The starting design is a helical minibinder of 92 residues, set against the DNA transformation protein TfoX from Undibacterium. Its first, second and fourth helices lie across a surface made of strands and their connecting loops.

Target sequence: MSSSAEFTAYIKEKFEILGDVSFSRFFGGIGISYSEVQFAMVMGNTLYFCVDDSNRDAYVETGMQPFSYATRKKTILVSKYYSVPEEVLDNPGTLREWAQAAIKAAHAKSKKKH

Starting design: DPEIEEAVDALVDAMGPGGFVASVFEFLREVTPENMTAEELKRYVKNSPEIMRRLKNGFQRMAEVIDLGVEITDEIAERLLDLAVDAYAAQQ

This is the structural model for those sequences.
């Protein structure tokens, strides 16, 4: 399912306050990048942040799930992206804090490709 | 081919069926003539190497986002095209 225009505008407003982010459409969603490294995405009407070992516990403790999809054989979990809790979206200070952790996680993964 | 169908199913499920159709048609409207039947559209795209290359690149990015670990071949891209066009036509 594609993201609604209303949800997309809502997310853009939240991130424009943070500064230095860019948005790009790809098949299936919208990527959100800082310094040309994607740290978040919108798929459907859900915002996902990049996650590694440093920030995963906060998501798990709030009951958030990784992005997932099904194959014919099994469900695949994409553990590098977790949905963002509504209470985080509703609090600008908390959103900034979680976004900064996601940016750090995304940039760490980008450096390991070297 | 089971590997092709597995990759196709994974991409469609990850995008959501509605998002899949919408994404492909947004692209196709940009690069193809208006007023084609479903079969004309499929043939036009498949006979256009530049359009096929851009279609493959779009799905390749999605495959990378979801850690699918597959190369998007012409066969996979053509199957995805057929599914999107057929699904769109069924909605009309």
């Amino acid at each position: 399912m594609s993201s609604s225009a209303e949800f997309t505008a809502y997310i853009k407003e939240k991130f424009e306050i943070l500064g230095d982010v860019s948005f790009s459409r790809f098949f299936g969603g919208i990527g959100i990048s800082y310094s040309e490294v994607q740290f978040a995405m919108v798929m459907g009407n859900t915002l996902y942040f990049c996650v590694d070992d440093s920030n995963r516990d906060a998501y798990v403790e709030t009951g958030m799930q990784p992005f997932s999809y099904a194959t014919r054989k099994k469900t695949i979990l994409v553990s590098k992206y977790y949905s963002v809790p509504e209470e985080v979206l509703d609090n600008p200070g908390t959103l900034r804090e979680w976004a900064q952790a996601a940016i750090k996680a995304a940039h760490a993964k980008s450096k390991k490709k070297h | 081919d089971p590997e092709i169908e597995e990759a196709v199913d994974a991409l469609v499920d990850a995008m959501g069926p509605g998002g899949f159709v919408a994404s492909v048609f947004e692209f196709l409207r940009e690069v193809t003539p208006e007023n084609m039947t479903a079969e004309e559209l499929k043939r036009y795209v498949k006979n256009s190497p530049e359009i096929m290359r851009r279609l493959k690149n779009g799905f390749q990015r999605m495959a990378e986002v979801i850690d699918l670990g597959v190369e998007i071949t012409d066969e996979i891209a053509e199957r995805l095209l057929d599914l999107a066009v057929d699904a769109y036509a069924a909605q009309q």

Two aromatic patches on the target organize the interface. In one, the target's F27 projects from a loop among binder residues M15, S23, F27, L55 and F59, while the neighbouring target F26 meets R61, M62 and V65 of the binder's fourth helix. In the other, the target's F67 and Y69 rest against the binder's A14 and I66. Around these patches, acidic binder side chains pair with the target's R25, R72 and K80.

All structures and effects described here are computational predictions, and none has been confirmed by experiment. Each mutant is made from, and compared with, the best design so far, called the incumbent.

## Mutant 1: M15D and D67G

Together, M15D and D67G are expected to hurt binding. In helix 1, methionine lies against target F27 and G28; aspartate touches G28 and M43 but leaves the ring. Glycine in the binder's loop gives up the salt bridge to target K80. A charge in nonpolar surroundings and a missing ion pair are both plausible costs.

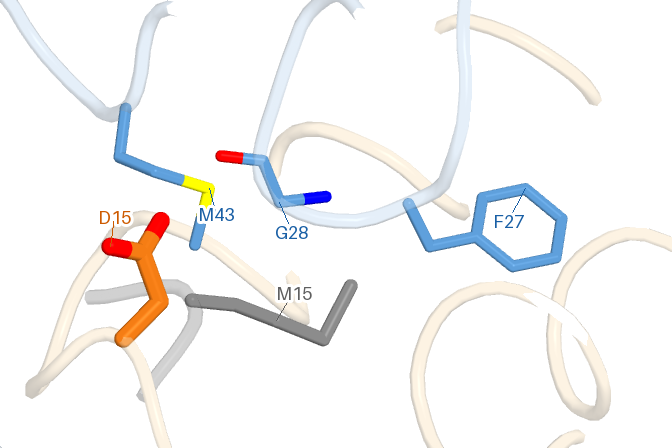
M15D beside target F27, G28 and M43, with the old side chain in gray, the new one in orange and target residues in blue. Dashes in these pictures mark polar contacts in a single prediction; a bond that most other predictions lack is treated as absent in the text.

## Mutant 2: E26S and V65I

With E26S and V65I, predicted affinity increases. Isoleucine keeps valine's contacts with target F26 and M41, and its extra carbon may fill that nonpolar space better. Serine drops the salt bridge from helix 2 to target R25, so that pairing appears dispensable. Neither mutation is tested alone, and both pass into the new incumbent.

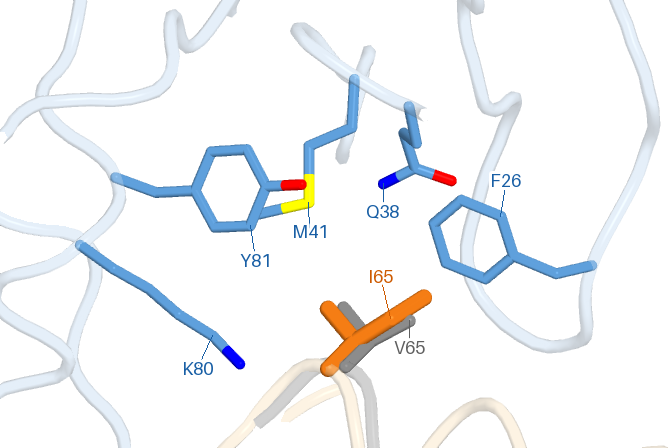
V65I among target F26, Q38, M41, K80 and Y81.

## Mutant 3: E64A and I66V

The predicted effect of E64A with I66V is negative. Both positions keep their backbone hydrogen bonds, to target K80 and Y69 respectively, and valine still touches target F67 and Y69. However, binder A10 parts from Y69 and binder A14 from F67, suggesting looser packing around this patch.

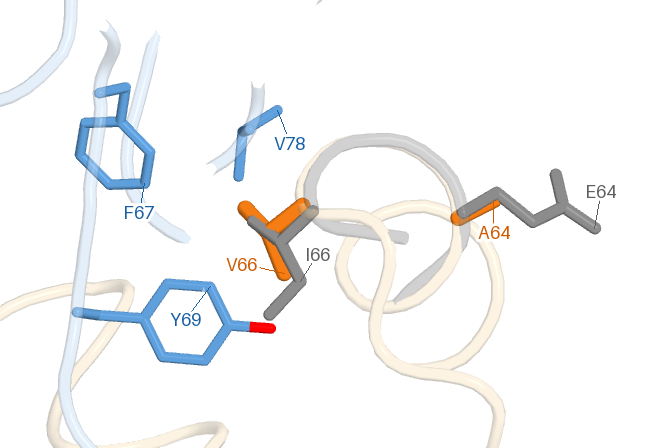
I66V and E64A with target F67, Y69 and V78.

## Mutant 4: D13W and G58Y

Predicted affinity decreases sharply with D13W and G58Y. Tryptophan exchanges a hydrogen bond to the backbone of target A70 for contact with target T71 and R72. Tyrosine, where glycine only grazed the target, spreads over its R25, F26 and F27 and adds a hydrogen bond between backbones. Yet binder S23 and I66 lose their hydrogen bonds to target G28 and Y69, as though the added bulk unseats the helices.

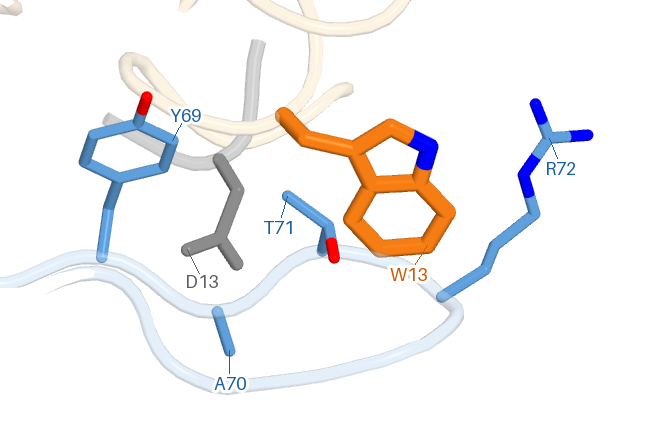
D13W beside target Y69, A70, T71 and R72.

## Mutant 5: D9N and D13F

D9N and D13F lower the predicted affinity. Neutral asparagine cannot keep the salt bridge to target R72, and phenylalanine only brushes target A70, whose backbone the aspartate had bonded. Helix 1 thus loses two polar attachments with little apparent compensation.

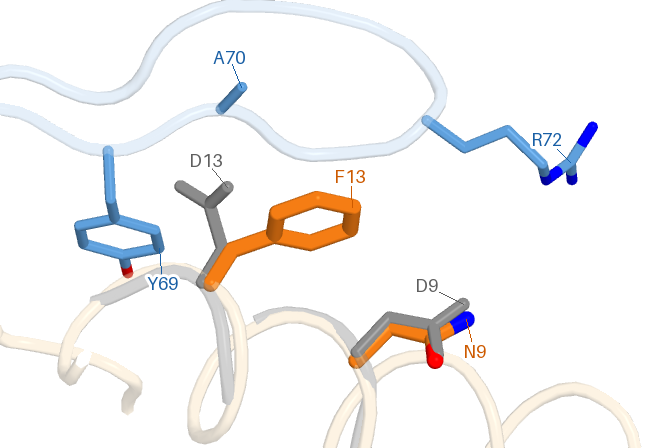
D13F and D9N facing target Y69, A70 and R72.

## Mutant 6: E5F and F27L

E5F and F27L leave predicted affinity essentially unchanged, and the incumbent stays. Binder position 5 hardly reaches target R72 with either side chain. Leucine at binder position 27 still meets the target's F27, suggesting that this contact needs a nonpolar surface more than a second ring.

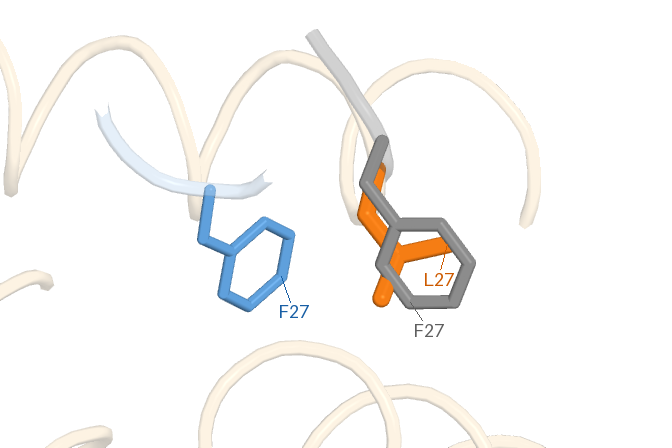
The binder's F27L against the target's F27.

## Mutant 7: D13N and S23M

Combining D13N with S23M is expected to hurt. Asparagine preserves the hydrogen bond to target A70. Methionine stays against target F27 but lacks the hydroxyl with which serine bonds to the backbone of target G28. That loss is a plausible cause, although binder M62 also separates from target M43.

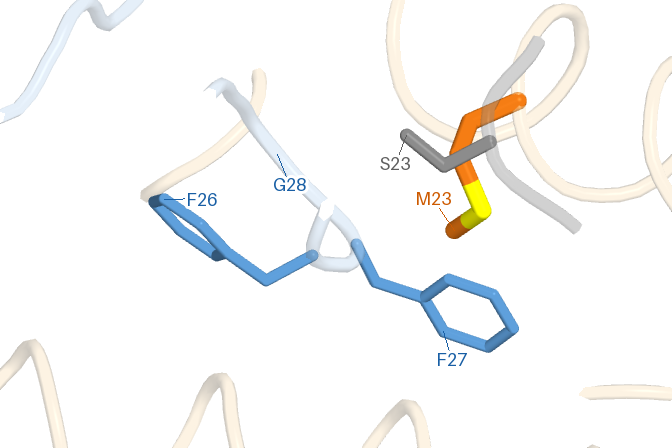
S23M next to target F26, F27 and G28.

## Mutant 8: E5D and D13L

The predicted effect of E5D with D13L is neutral, and neither is kept. Binder D5 has no lasting contact, while leucine leaves target A70 to lean on target T71. Binder I66 shifts from target F67 toward V78 and loses its hydrogen bond to Y69. The new packing may offset the lost bonds.

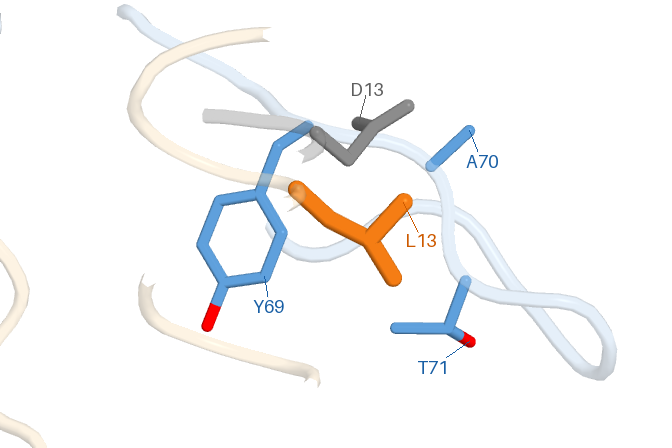
D13L alongside target Y69, A70 and T71.

## Mutant 9: G18L and R61K

With G18L and R61K, predicted affinity decreases. Binder position 18 makes no stable contact before or after. Lysine still lies on target F26, but arginine's hydrogen bonds to target S24 and Q38 disappear. The broad guanidinium group probably reaches partners that a single amine cannot.

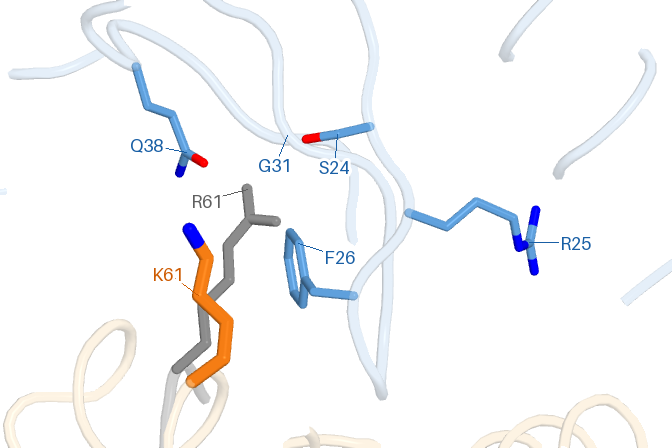
R61K near target S24, R25, F26, G31 and Q38.

## Mutant 10: A10V and L55F

A10V and L55F have a negative predicted effect. Each larger residue keeps its partner, target Y69 for valine and target F27 for phenylalanine, but binder D13 loses its hold on target A70. One reading is that alanine lets helix 1 approach more closely than branched valine does.

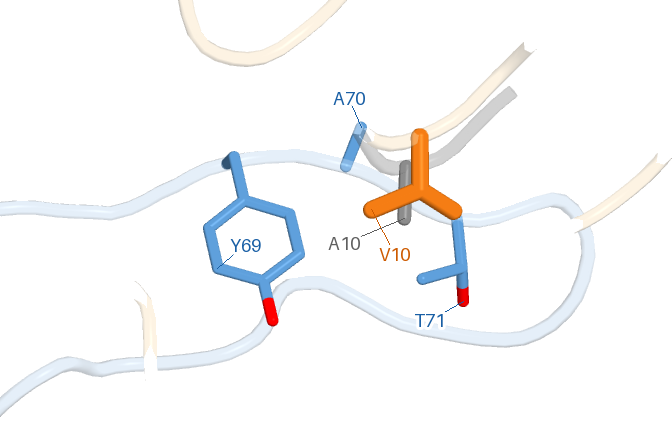
A10V beside target Y69, A70 and T71.

## Mutant 11: E5K, F59H and I66F

The combination of E5K, F59H and I66F is expected to hurt greatly. Lysine finds no steady partner, histidine offers target F27 a more polar ring, and phenylalanine retains isoleucine's contacts with target F67 and Y69. Meanwhile binder D9, A10 and D13 lose interactions with target R72, Y69 and A70. The larger residue in helix 4 may be displacing helix 1.

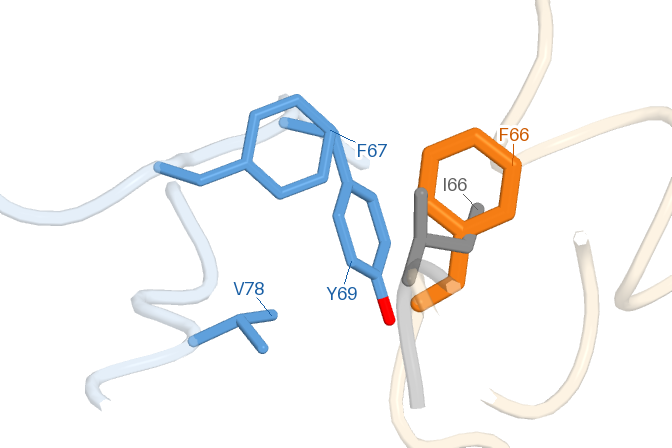
I66F with target F67, Y69 and V78.

## Mutant 12: F59Y and D67F

F59Y and D67F bring a large decrease in predicted affinity. Tyrosine remains against target F27. The new phenylalanine in the binder's loop touches target V78 and K80 but forms no salt bridge, and nearby binder E64 and I65 let go of target K80 and M41. The visible disruption is at the end of helix 4, though the tyrosine may also carry a cost.

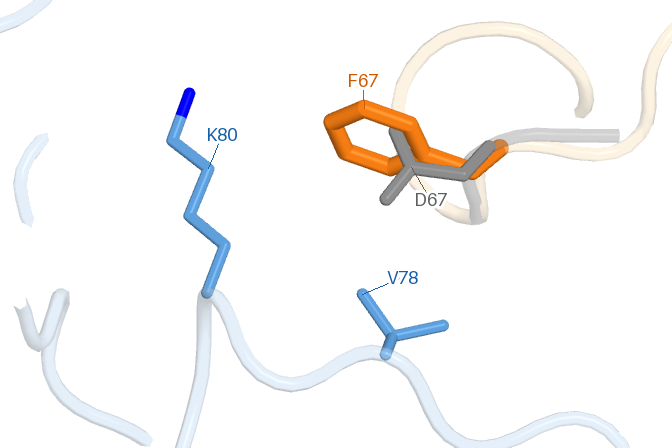
D67F against target V78 and K80.

## Mutant 13: D9E and D67N

Predicted affinity falls with D9E and D67N. Glutamate maintains the salt bridge to target R72 and adds some packing. Asparagine loses the ion pair with target K80, and the backbone bond from binder E64 to that lysine also goes. Removing the loop's charge seems the likelier cause.

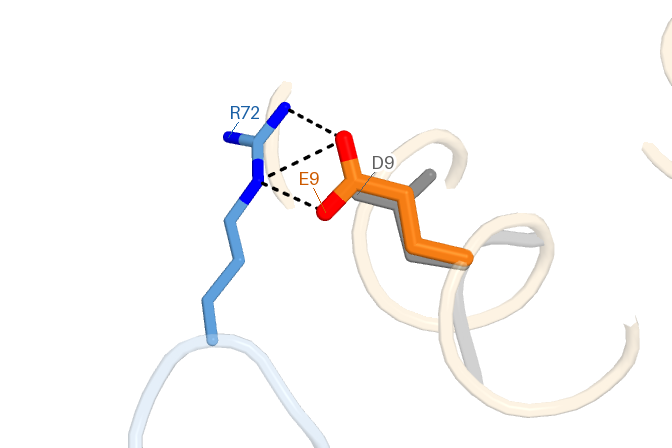
D9E facing target R72.

## Mutant 14: A10K and F59Y

For A10K with F59Y, the predicted effect is strongly negative. The binder cannot be placed reliably, so no new contacts explain the result. In the incumbent, binder F59 meets target F27 and binder A10 sits against target Y69, where a long, charged lysine may fit poorly.

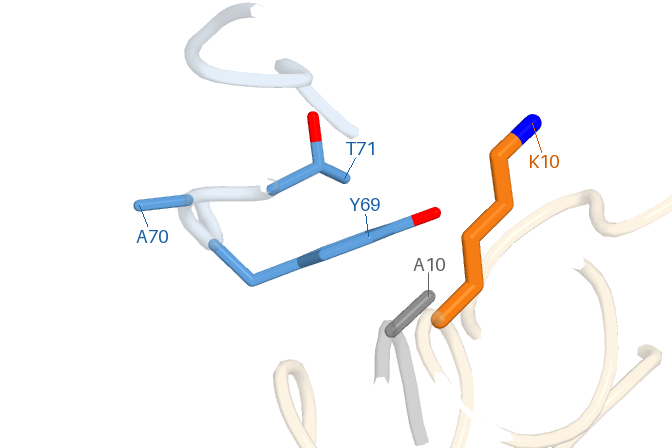
A10K with target Y69, A70 and T71.

## Mutant 15: M15K and I66Y

M15K and I66Y are expected to hurt severely. The modelled arrangement is again too uncertain to interpret. The original methionine touches target F27 and G28, and the isoleucine touches target F67 and Y69, so the mutations may disturb both aromatic patches at once.

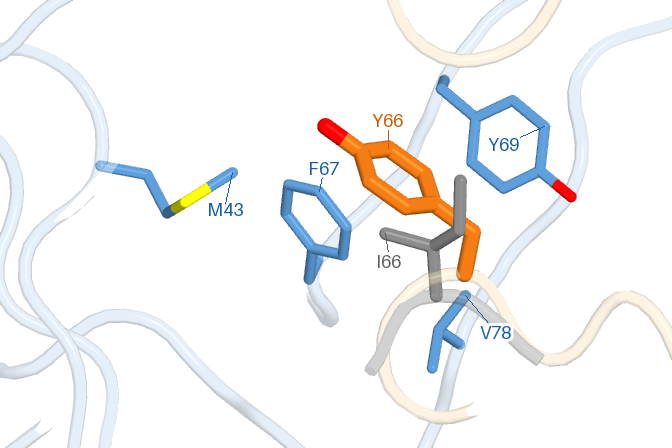
I66Y with target M43, F67, Y69 and V78.

## Mutant 16: A10E and L68F

Predicted affinity drops steeply with A10E and L68F. Glutamate scarcely reaches target Y69, on which alanine rested, and phenylalanine loses leucine's marginal contact with the same ring. Binder D13 detaches from target A70, although binder E6 gains a salt bridge to target K73. This again suggests little room at binder position 10.

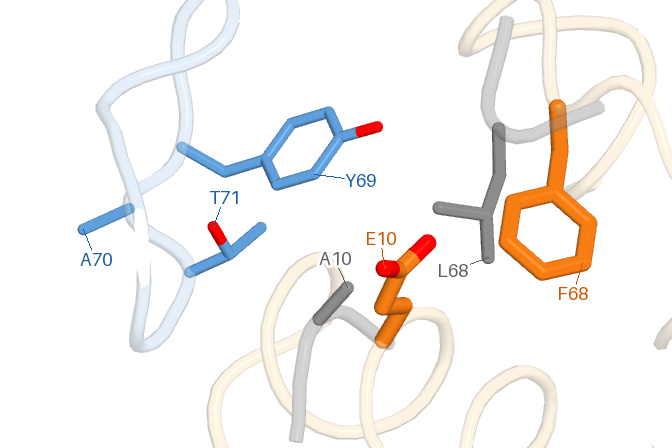
A10E and L68F near target Y69, A70 and T71.

## Mutant 17: G18A and S23V

The pair G18A and S23V has a negative predicted effect. Alanine, like glycine, has no regular target partner. Valine touches target F27 but cannot make serine's hydrogen bond to target G28. New contacts from helix 1 to target T71 and R72 apparently do not compensate.

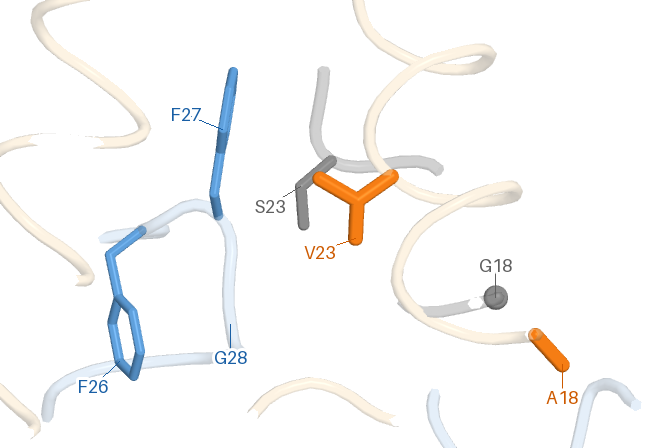
S23V and G18A with target F26, F27 and G28.

## Mutant 18: D13N, I66V and D67E

Together, D13N, I66V and D67E are expected to help, and all three enter the incumbent. Asparagine keeps the bond to target A70, and valine keeps the contacts with target F67 and Y69. Glutamate lies against target V78 instead of pairing with K80. In helix 1, binder A10 moves from target Y69 to T71, and binder E6 gains a salt bridge to target K73.

D13N and I66V each appear in an earlier, unfavorable mutant. The benefit could therefore come from D67E or from the way the combination resettles the interface.

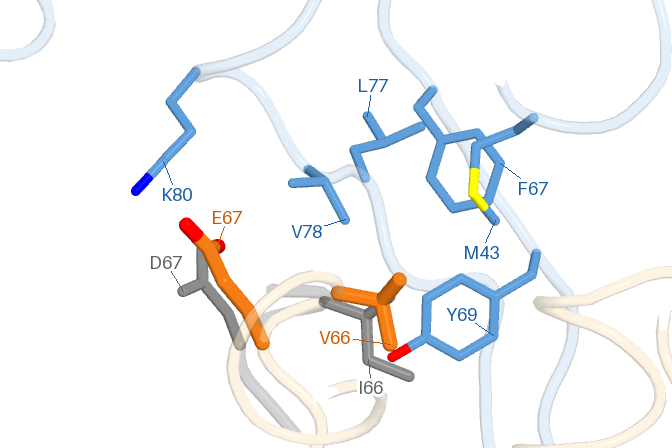
I66V and D67E among target M43, F67, Y69, L77, V78 and K80.

## Mutant 19: F59Y and M62S

With F59Y and M62S, predicted affinity increases, and both are kept. Serine gives up methionine's packing against target F26 and M43, but stays beside target F27 and forms a hydrogen bond to its backbone. Tyrosine still meets that ring, now joined by binder V24.

Both earlier mutants carrying F59Y retain binder M62 and fare very poorly. The smaller serine may make room for tyrosine, or the other mutations in those pairs may account for the difference.

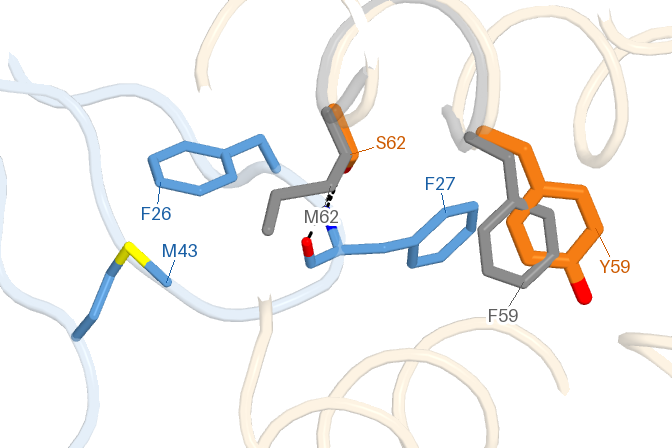
M62S and F59Y around target F26, F27 and M43.

## The resulting design

Mutant 19 is the best design overall, with a predicted affinity far above that of the start. It carries D13N, E26S, F59Y, M62S, V65I, I66V and D67E, and its interface is modelled with confidence.

Final design: DPEIEEAVDALVNAMGPGGFVASVFSFLREVTPENMTAEELKRYVKNSPEIMRRLKNGYQRSAEIVELGVEITDEIAERLLDLAVDAYAAQQ

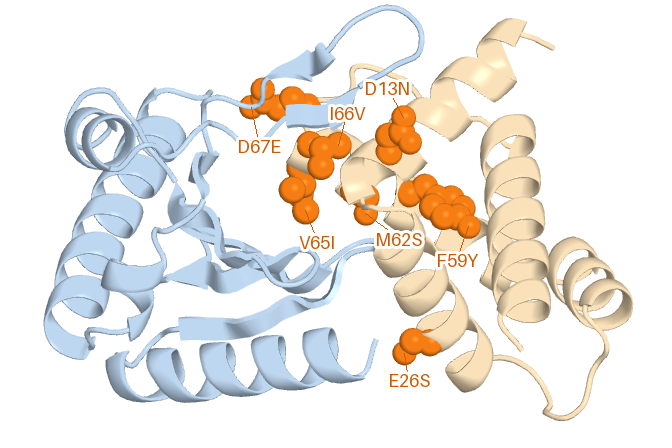
The whole final complex, with the target in pale blue, the binder in pale orange and side chains that differ from the start as orange spheres.

## What the target asks of a binder

Because every mutant changes several residues, preferences at single positions remain inferences. The predictions favor a largely nonpolar enclosure for the target's F27, supplied by binder M15, V24, F27, L55 and Y59, with leucine apparently acceptable at position 27. They also favor small hydroxyl side chains that reach the backbone of the same target loop: binder S23 bonds to G28, and binder S62 to F27. Next to this site, binder I65 covers target F26, and arginine at binder position 61 provides a hydrogen bond to target S24.

At the target's F67 and Y69 and the loop that follows, the predictions favor compact binder residues: alanine at 10 and valine or isoleucine at 66. Asparagine or aspartate at binder position 13 can bond to the backbone of target A70. Acidic groups suit the basic rim, where binder E6, D9 and E30 pair with target K73, R72 and R25. An acid also appears preferable at binder position 67, even without a direct salt bridge.

The binder changes to avoid, judging by the company they keep in these predictions, are a charge at 15, larger residues at 10, aromatic rings at 13, 58 or 66, and removal of the serine at 23 or the arginine at 61. Context matters as well: three mutations in the final design first appear in mutants expected to bind more weakly than their incumbent.